# A nanobody against a RelE/ParE family toxin

## The starting interface

The starting design was a nanobody that set all three CDR loops against its target, a type II toxin-antitoxin system RelE/ParE family toxin from a Planctomycetota bacterium. Every structure here was modelled, so each effect on binding is a prediction, not a measurement.

Target: MSRVVLSEAARFDRREITAYTVERFGLAQARRLRDRFEATLNSLAESPLIGRTNEELDPPGRSFRYFVVMKSFIIVYEPTDAGIRVARLLHGARNLAAELDRDAGDED

Starting nanobody: QVQLQESGGGLVQAGGSLRLSCTASGRTLWLFAMGWFRQAPGKDREFVAAIRWFSGVTDNAGSVKGRFTISRDNAKNTVYLQMNSLKPEDTAVYYCAASSSYPLRSVSNADYWGQGTQVTVSS

Folding the sequences together gives this model.
């Protein structure tokens, strides 16, 4: 069974996104976003190479994959033997997210 | 890979106000929090205030609560520290700091530092 492991930073990111969504849009929307992230993370764990690589975005010495969720969130992760390890869940990069969406499906 | 540049320090009379700015450049996509620490002569660097990059949630040290306000302008990659009701004991070098992965509450959580700006509060 494929596994999703969240880094400590990704766990903080998830809490931040949830708290923001509850405050701005209410509990029902926050639950929908949570379910969408969970489903997406599970799908990535089953097919770890779907996310796009981008050397220009990577921190020094690391190689990550980037996958856009709902046009404005980016899941940053690396494949593992058992699935994926999530490094970050980023928000606020709409132009970057749109560019990554247009290129999705051309990689591996 | 993040550079921090402070501005706005100086000399101010007790009871006065001062606004510090810190601009981040470089690989700022990965930032989690930005904030301020200060170091008075002969003392350890201490936490002042921080703001979460995405949510805007703020955290203030008890000694400055009610007097200092941290805010941000994400379009400019800039955070501000508004310091009101200044006291001589607020005299210190103020350092901008940023973290890439953790809440910014202690020196050990900071991944990036500015060079510091002097704030001097006279009686």
């Amino acid at each position: 069974m494929s596994r999703v492991v969240l880094s400590e930073a990704a766990r903080f990111d998830r809490r931040e996104i949830t708290a923001y969504t509850v405050e701005r849009f209410g509990l029902a929307q926050a639950r929908r976003l949570r379910d969408r992230f969970e489903a997406t993370l599970n799908s990535l764990a089953e097919s770890p190479l779907i996310g796009r690589t981008n050397e220009e975005l990577d921190p020094p010495g690391r190689s990550f994959r980037y996958f856009v969720v709902m046009k404005s969130f980016i899941i940053v992760y690396e494949p593992t033997d058992a699935g994926i390890r999530v490094a970050r869940l980023l928000h606020g990069a709409r132009n970057l997210a749109a560019e990554l969406d247009r290129d999705a499906g051309d990689e591996d | 890979q993040v550079q921090l540049q402070e501005s706005g320090g100086g000399l101010v009379q007790a009871g006065g106000s001062l606004r510090l700015s810190c601009t981040a450049s470089g690989r700022t996509l990965w930032l989690f929090a930005m904030g301020w620490f200060r170091q008075a002569p002969g003392k350890d660097r201490e936490f002042v205030a921080a703001i979460r990059w995405f949510s805007g949630v703020t955290d203030n040290a008890g000694s400055v609560k009610g007097r200092f306000t941290i805010s941000r302008d994400n379009a400019k990659n800039t955070v501000y520290l508004q310091m009101n009701s200044l006291k001589p004991e607020d005299t210190a070098v103020y350092y901008c700091a940023a973290s890439s992965s953790y809440p910014l509450r202690s020196v050990s959580n900071a991944d990036y530092w500015g060079q510091g700006t002097q704030v001097t509060v006279s009686s």

Numbering runs sequentially along each chain, without an antibody scheme. In CDR1, Trp30 lay among the target's Pro59, Phe64, Tyr66, Val76 and Arg88, while Arg27 reached a neighbouring target loop. CDR1's Phe32 joined CDR2 and CDR3 along the target helix carrying Phe12, Glu16 and Tyr20.

This design was the first template, the best so far, on which mutations were made and judged.

## The helix face and its neighbours

Against the template, the R52I/F54I mutant lost on predicted affinity. Binder Arg52 had formed a salt bridge with target Glu16, and Phe54 had rested against the target's Glu16, Ile17, Tyr20 and His91. The mutant could not be placed reliably, but isoleucine cannot make that bridge, a plausible cost.

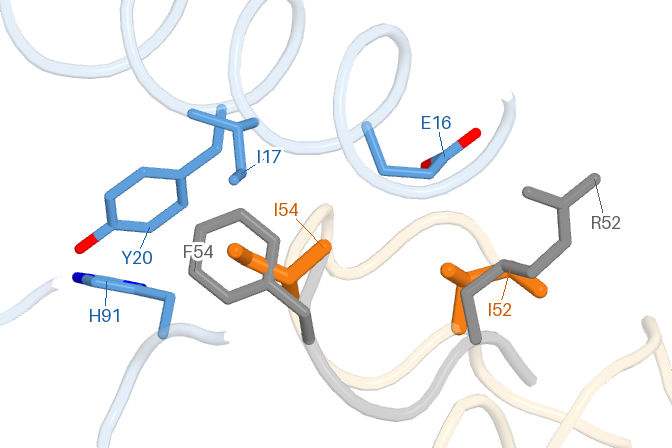
R52I and F54I near target Glu16, Ile17, Tyr20 and His91, with old side chains gray, new ones orange and target residues blue. These views use one predicted model apiece and draw its polar contacts as dashes; the text goes by what most predictions agree on, which may be fewer bonds.

For W30Y/L31Q/Y102K, the interface was predicted to bind worse. Its position on the target was uncertain. Binder Leu31 had only grazed target Arg88, and Tyr102 had lain against target Glu8 and Phe12. Tyrosine may have filled Trp30's broad site poorly, though no mutation was tested alone.

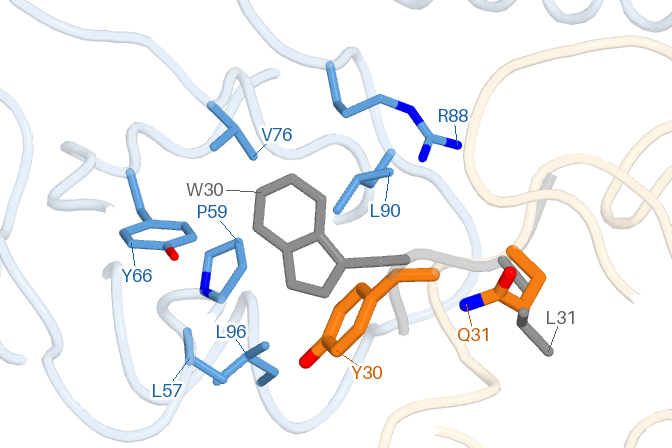
W30Y and L31Q, overlaid on the template's pose, near target Leu57, Pro59, Tyr66 and Arg88.

The complex bearing L29I/F54L was likely tighter than the template's, and this mutant replaced it. Binder Ile29 still met target Leu90 and Leu96, and Leu54 kept the phenylalanine's partners. Both sites evidently accepted another hydrophobic shape, but the unchanged contacts did not explain the gain.

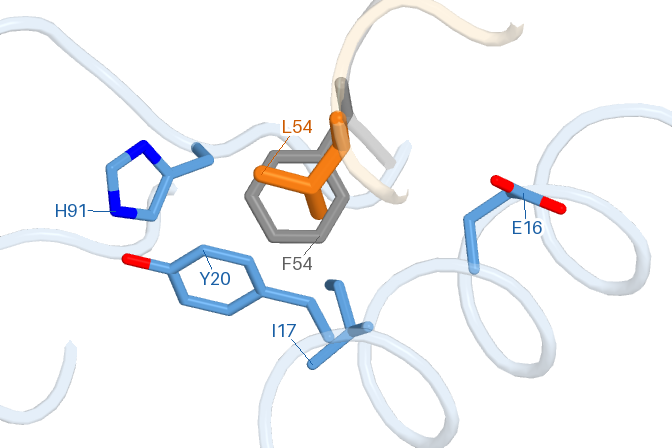
F54L beside target Glu16, Ile17, Tyr20 and His91.

All told, L54M/Y102M was expected to bind more weakly. No dependable arrangement emerged. Methionine is more flexible than the binder's Leu54, and it lacks the hydroxyl of Tyr102, which in this template hydrogen-bonded to target Glu8. Either could have mattered.

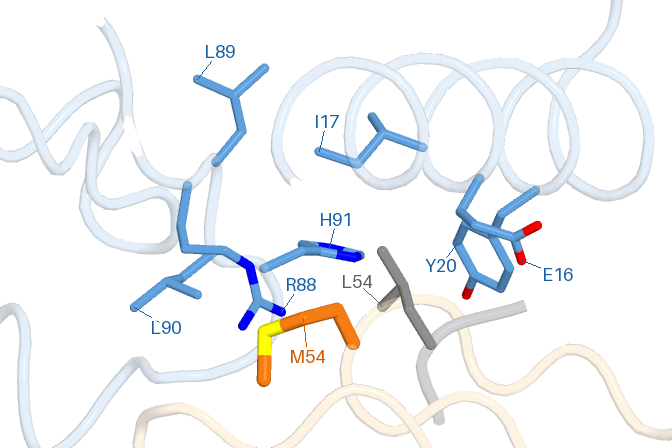
L54M near target Glu16, Ile17, Tyr20 and His91.

The I29L/L54F/P103S mutant fell behind the template in predicted affinity. It amounted to the starting design plus P103S, yet unlike that design it had no clear placement. This suggested that binder Pro103 helped, by touching target Phe12 or by stiffening CDR3.

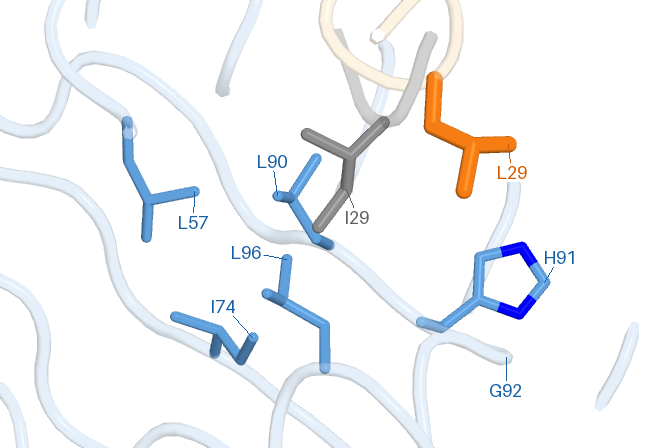
I29L among target Leu57, Ile74, Leu90 and Leu96.

## The Glu56 loop and the helix

With R27H/L54K/Y102P, the interface bound far worse in prediction. Binder Arg27 had hydrogen-bonded to the target backbone at Glu56, Leu57 and Asp58. The mutant's geometry was unresolved, but histidine has less reach, lysine brought charge to a largely hydrophobic site, and proline could not hydrogen-bond to target Glu8.

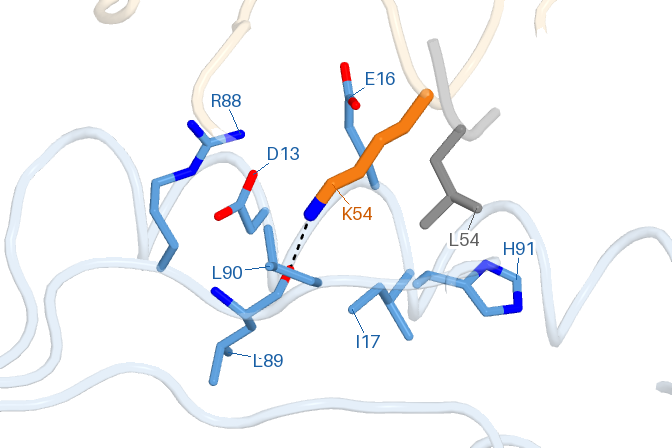
L54K near target Asp13, Glu16, Ile17 and His91.

The complex with R27M/L54G/S100R was likely far looser, and its structure remained doubtful. Methionine lacks the hydrogen-bond donors of binder Arg27, and glycine removed the Leu54 side chain altogether. Binder Ser100 had bonded through its backbone to target Arg88, so an arginine there may also have met repulsion.

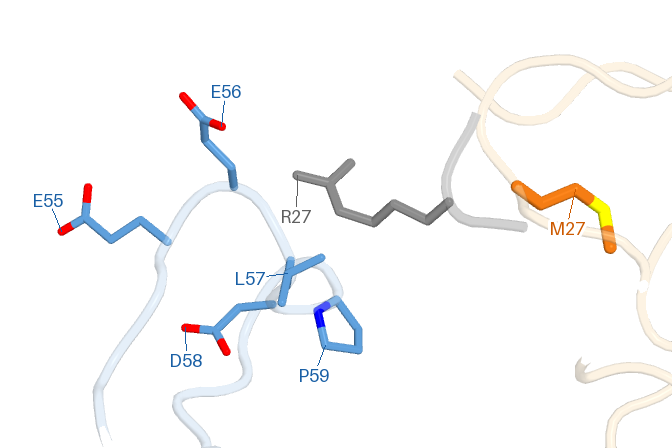
R27M, overlaid on the template's pose, beside the target stretch from Glu55 to Pro59.

Overall, R27K/F32Q/Y102S was predicted to bind far more strongly and became the template. Binder Lys27 kept the bonds to the backbone of target Glu56 and Asp58. Phe32 had touched target Phe12 and Glu16; Gln32 lay against Phe12 and Arg88 and hydrogen-bonded to Asp13 and the Ala9 backbone. Binder Ser102 had no lasting contact, while Arg52 newly reached target Phe12. The added polar bonds may have helped, but the credit could not be divided.

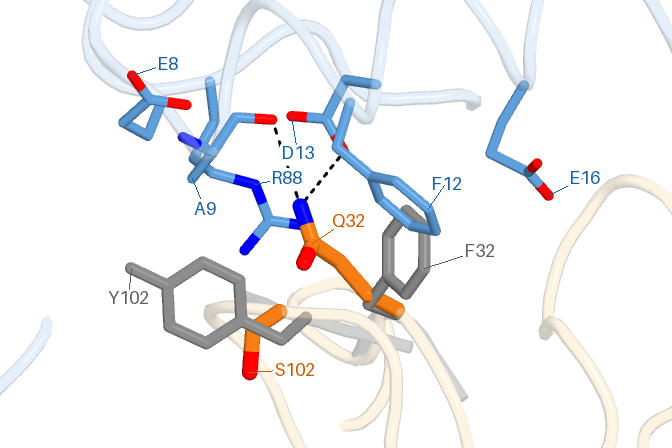
F32Q and Y102S near target Glu8, Ala9, Phe12, Asp13 and Arg88.

Against this template, K27R/Q32F lost heavily on predicted affinity. Binder Arg27 touched target Leu57 but bonded only to the Asp58 backbone, and Phe32 returned to target Phe12 and Glu16 without glutamine's hydrogen bonds. Ser102 remained, so it alone apparently could not account for the preceding gain.

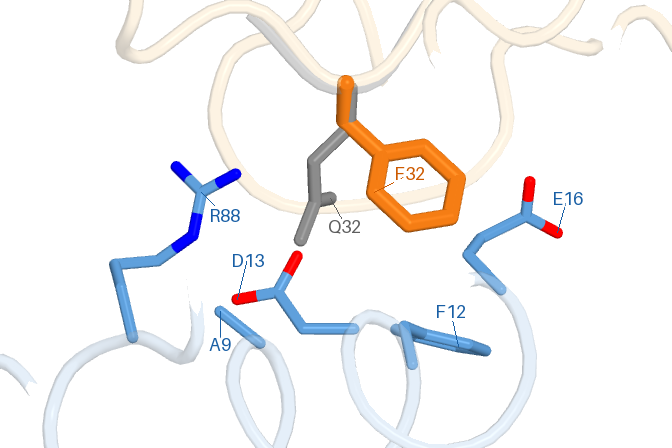
Q32F beside target Ala9, Phe12, Asp13, Glu16 and Arg88.

## Around Arg88 and Glu16

For Q32D/S100E/S101L, the modelled interface bound far worse. No trustworthy placement was found. Binder Gln32 had hydrogen-bonded to target Asp13, which an aspartate would probably repel. Glutamate at binder position 100 might have suited target Arg88, but any benefit was hidden, and Ser101 had had no steady partner to lose.

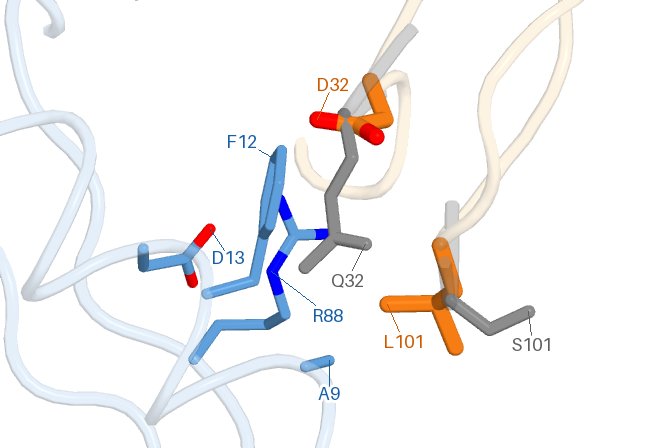
Q32D and S101L near target Ala9, Phe12, Asp13 and Arg88.

The complex carrying W30Y/L31Y/S55N was likely much looser than the template's. Binder Trp30 had by now also been touching target Leu57 and Leu90, and Ser55 had held target Glu16 through side chain and backbone. As with the earlier W30Y mutant, the model was inconclusive, consistent with a need for the larger ring without isolating it.

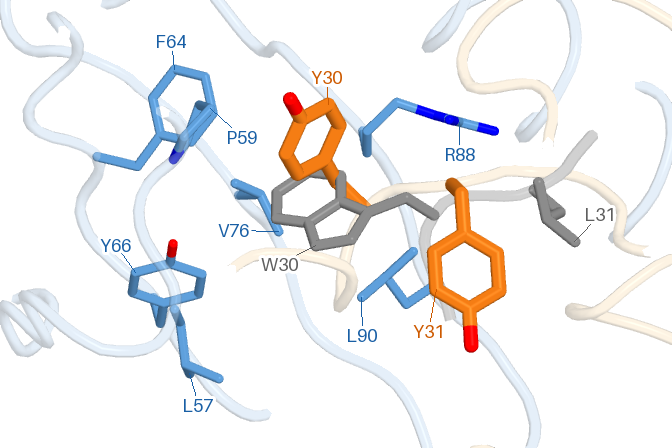
W30Y and L31Y near target Leu57, Phe64, Tyr66, Val76 and Arg88.

Taken together, L31D/S55P/P103E was expected to bind far more weakly. Its contacts could not be read with confidence. Proline has neither the hydroxyl nor the backbone NH that binder Ser55 could offer target Glu16. The other mutations put acids where Leu31 had brushed target Arg88 and Pro103 had met target Phe12.

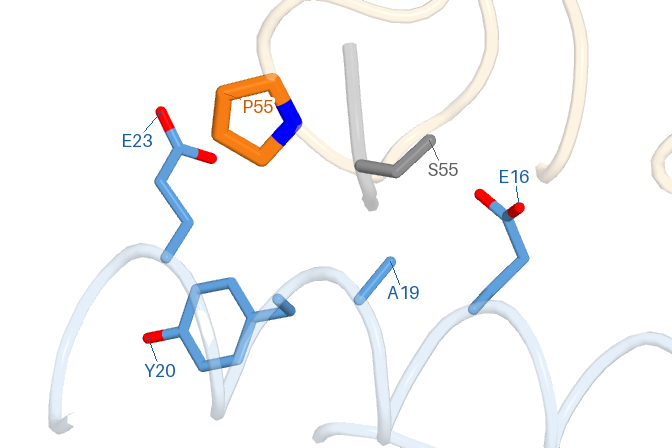
S55P, overlaid on the template's pose, near target Glu16, Ala19, Tyr20 and Glu23.

The L54I/S55I/S101N mutant trailed the template badly in predicted affinity. Binder Ile54 retained only target His91, and Ile55 leaned on target Glu16 and Tyr20 without serine's hydrogen bonds. Asn101 found no steady partner. Binder Lys27 gained contact with target Asp58, but Ile29 lost target Gly92 and Trp30 lost target Leu90, suggesting that the disturbance spread beyond CDR2.

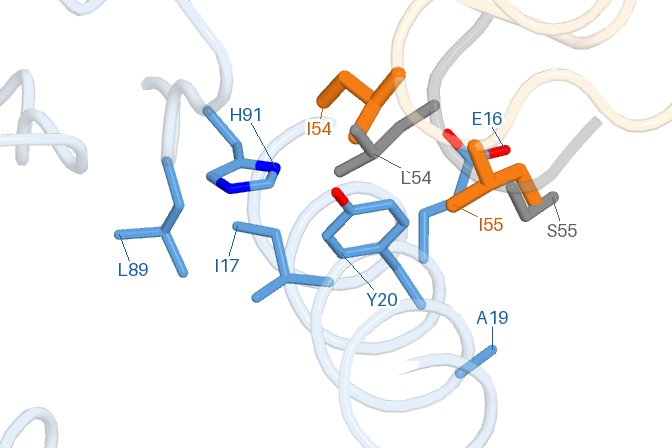
L54I and S55I near target Glu16, Ile17, Tyr20 and His91.

## Around Phe12 and along its flanks

With L31I/Q32F/S101G, the interface was predicted to bind better, making this the new template. Binder Ile31, like leucine, only skimmed target Arg88. Phe32 exchanged glutamine's hydrogen bonds for contact with target Phe12 and Glu16, and Arg52 left Phe12. Binder Gly101 lightly touched target Ala9, Phe12 and Arg88.

Q32F had earlier been part of a large predicted loss, so its surroundings seemed to matter. Perhaps glycine made room for the ring, or keeping Lys27 counted; the contacts did not decide.

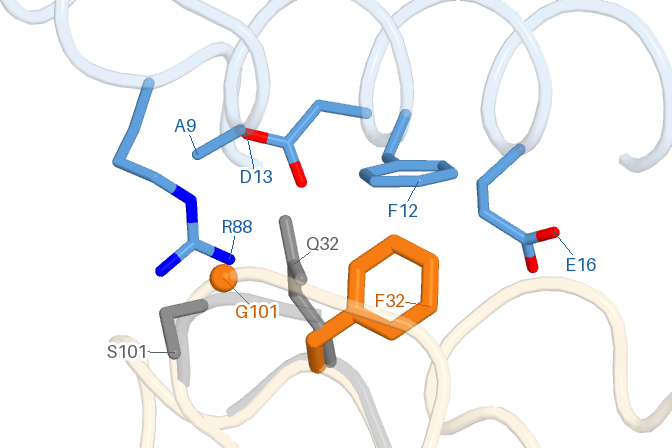
Q32F and S101G near target Ala9, Phe12, Asp13, Glu16 and Arg88.

The complex bearing G101Y/S102I was likely far looser. Binder Tyr101 pressed against target Ala9, while Ile102 only brushed target Phe12, which Ser102 had contacted in this template. Binder Trp30 also lost target Leu90. The added bulk may have prevented close seating.

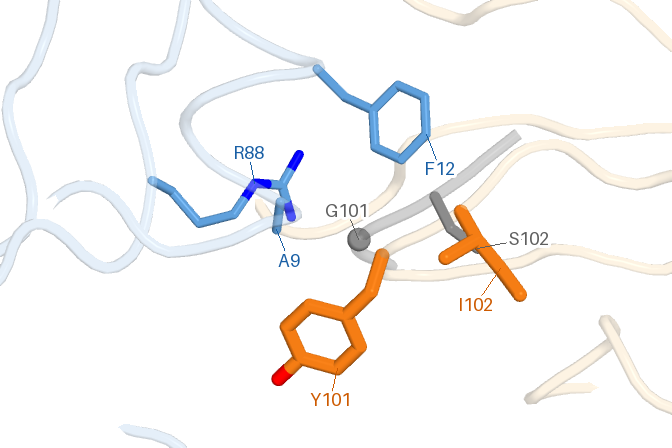
G101Y and S102I near target Ala9, Phe12 and Arg88.

All told, R52L/L54I was predicted to bind far more weakly. Binder Leu52 still touched target Glu16 but could form no salt bridge. Ile54 kept target Glu16 and Tyr20 while losing Ile17 and His91. Again isoleucine covered less of this site than leucine, possibly because it branches nearer the backbone.

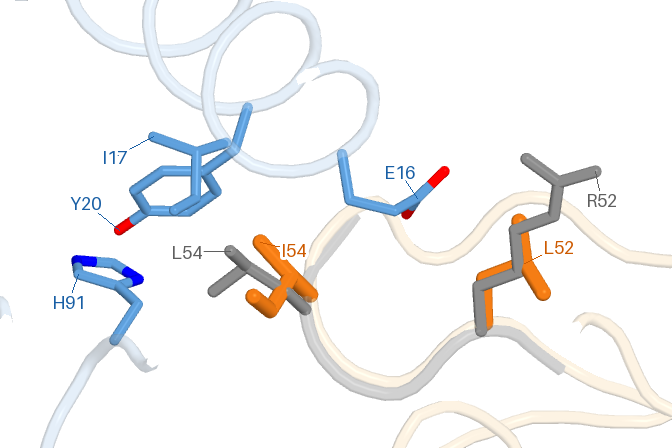
R52L and L54I beside target Glu16, Ile17, Tyr20 and His91.

Against the template, K27P/S100A/P103T lost by a wide margin on predicted affinity. Binder Pro27 gave up lysine's bonds to the target loop, Thr103 no longer held target Phe12, and Trp30 lost target Leu90. Binder Ala100 preserved the backbone bond to target Arg88, so the other mutations were the likelier causes.

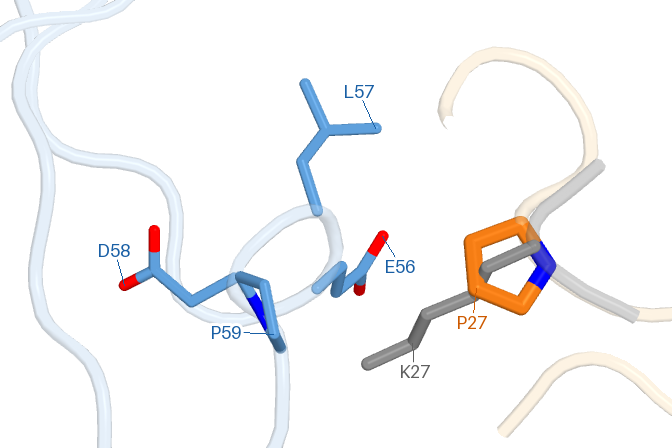
K27P beside target Glu56, Leu57, Asp58 and Pro59.

For K27M/F32L/G101I, the interface was computed to bind far worse. Binder Met27 touched target Leu57 but made no hydrogen bonds. Leu32 met target Ala9, Phe12 and Arg88, leaving Glu16, and Ile101 merely grazed target Glu8 and Ala9. Binder Arg52 regained target Phe12, while Trp30 lost target Leu90. The new nonpolar contacts apparently did not make up for those lost.

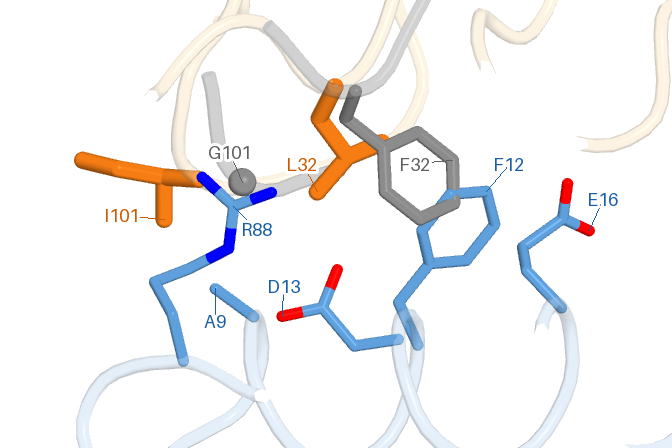
F32L and G101I near target Ala9, Phe12, Asp13, Glu16 and Arg88.

## The interface as a whole

The best design was the template produced by L31I/Q32F/S101G. Relative to the start, it carried R27K, L29I, L31I, F54L, S101G and Y102S, with Phe32 restored. It was predicted to bind far better than the starting design, through a confidently modelled interface.

Final nanobody: QVQLQESGGGLVQAGGSLRLSCTASGKTIWIFAMGWFRQAPGKDREFVAAIRWLSGVTDNAGSVKGRFTISRDNAKNTVYLQMNSLKPEDTAVYYCAASSGSPLRSVSNADYWGQGTQVTVSS

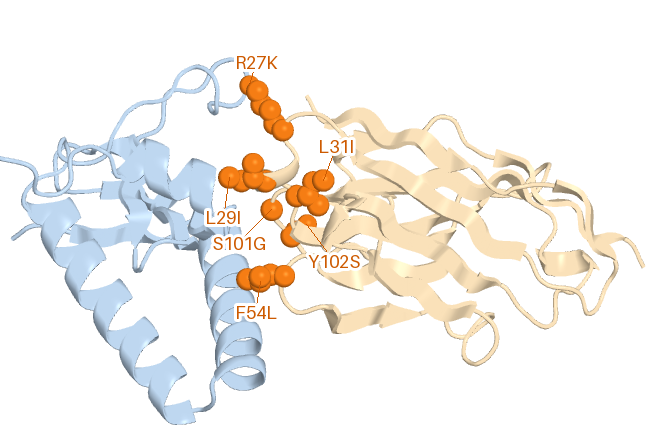
The final complex, with the target pale blue, the binder pale orange and side chains that differ from the start as orange spheres.

Because mutations came in groups, the preferences at single positions remained inferences. In CDR1, the predictions favored Trp30 spanning the target's surface from Leu57 to Leu90, aliphatic Ile29 against target Leu90 and Leu96, and Lys27 donating hydrogen bonds to the target backbone at Glu56 and Asp58.

Along the helix, they favored binder Arg52 and Ser55 as polar partners for target Glu16, with Leu54 against target Ile17, Tyr20 and His91. Target Phe12 was best served by binder Phe32 and Pro103 beside the small Gly101 and Ser102, although Gln32 also worked in another setting. Binder position 100 held target Arg88 through its backbone.

The predictions disfavored designs that shrank Trp30, removed the polar partners of target Glu16, replaced Pro103, put a nonpolar residue at binder position 27 or isoleucine at 54, or added bulk at 101.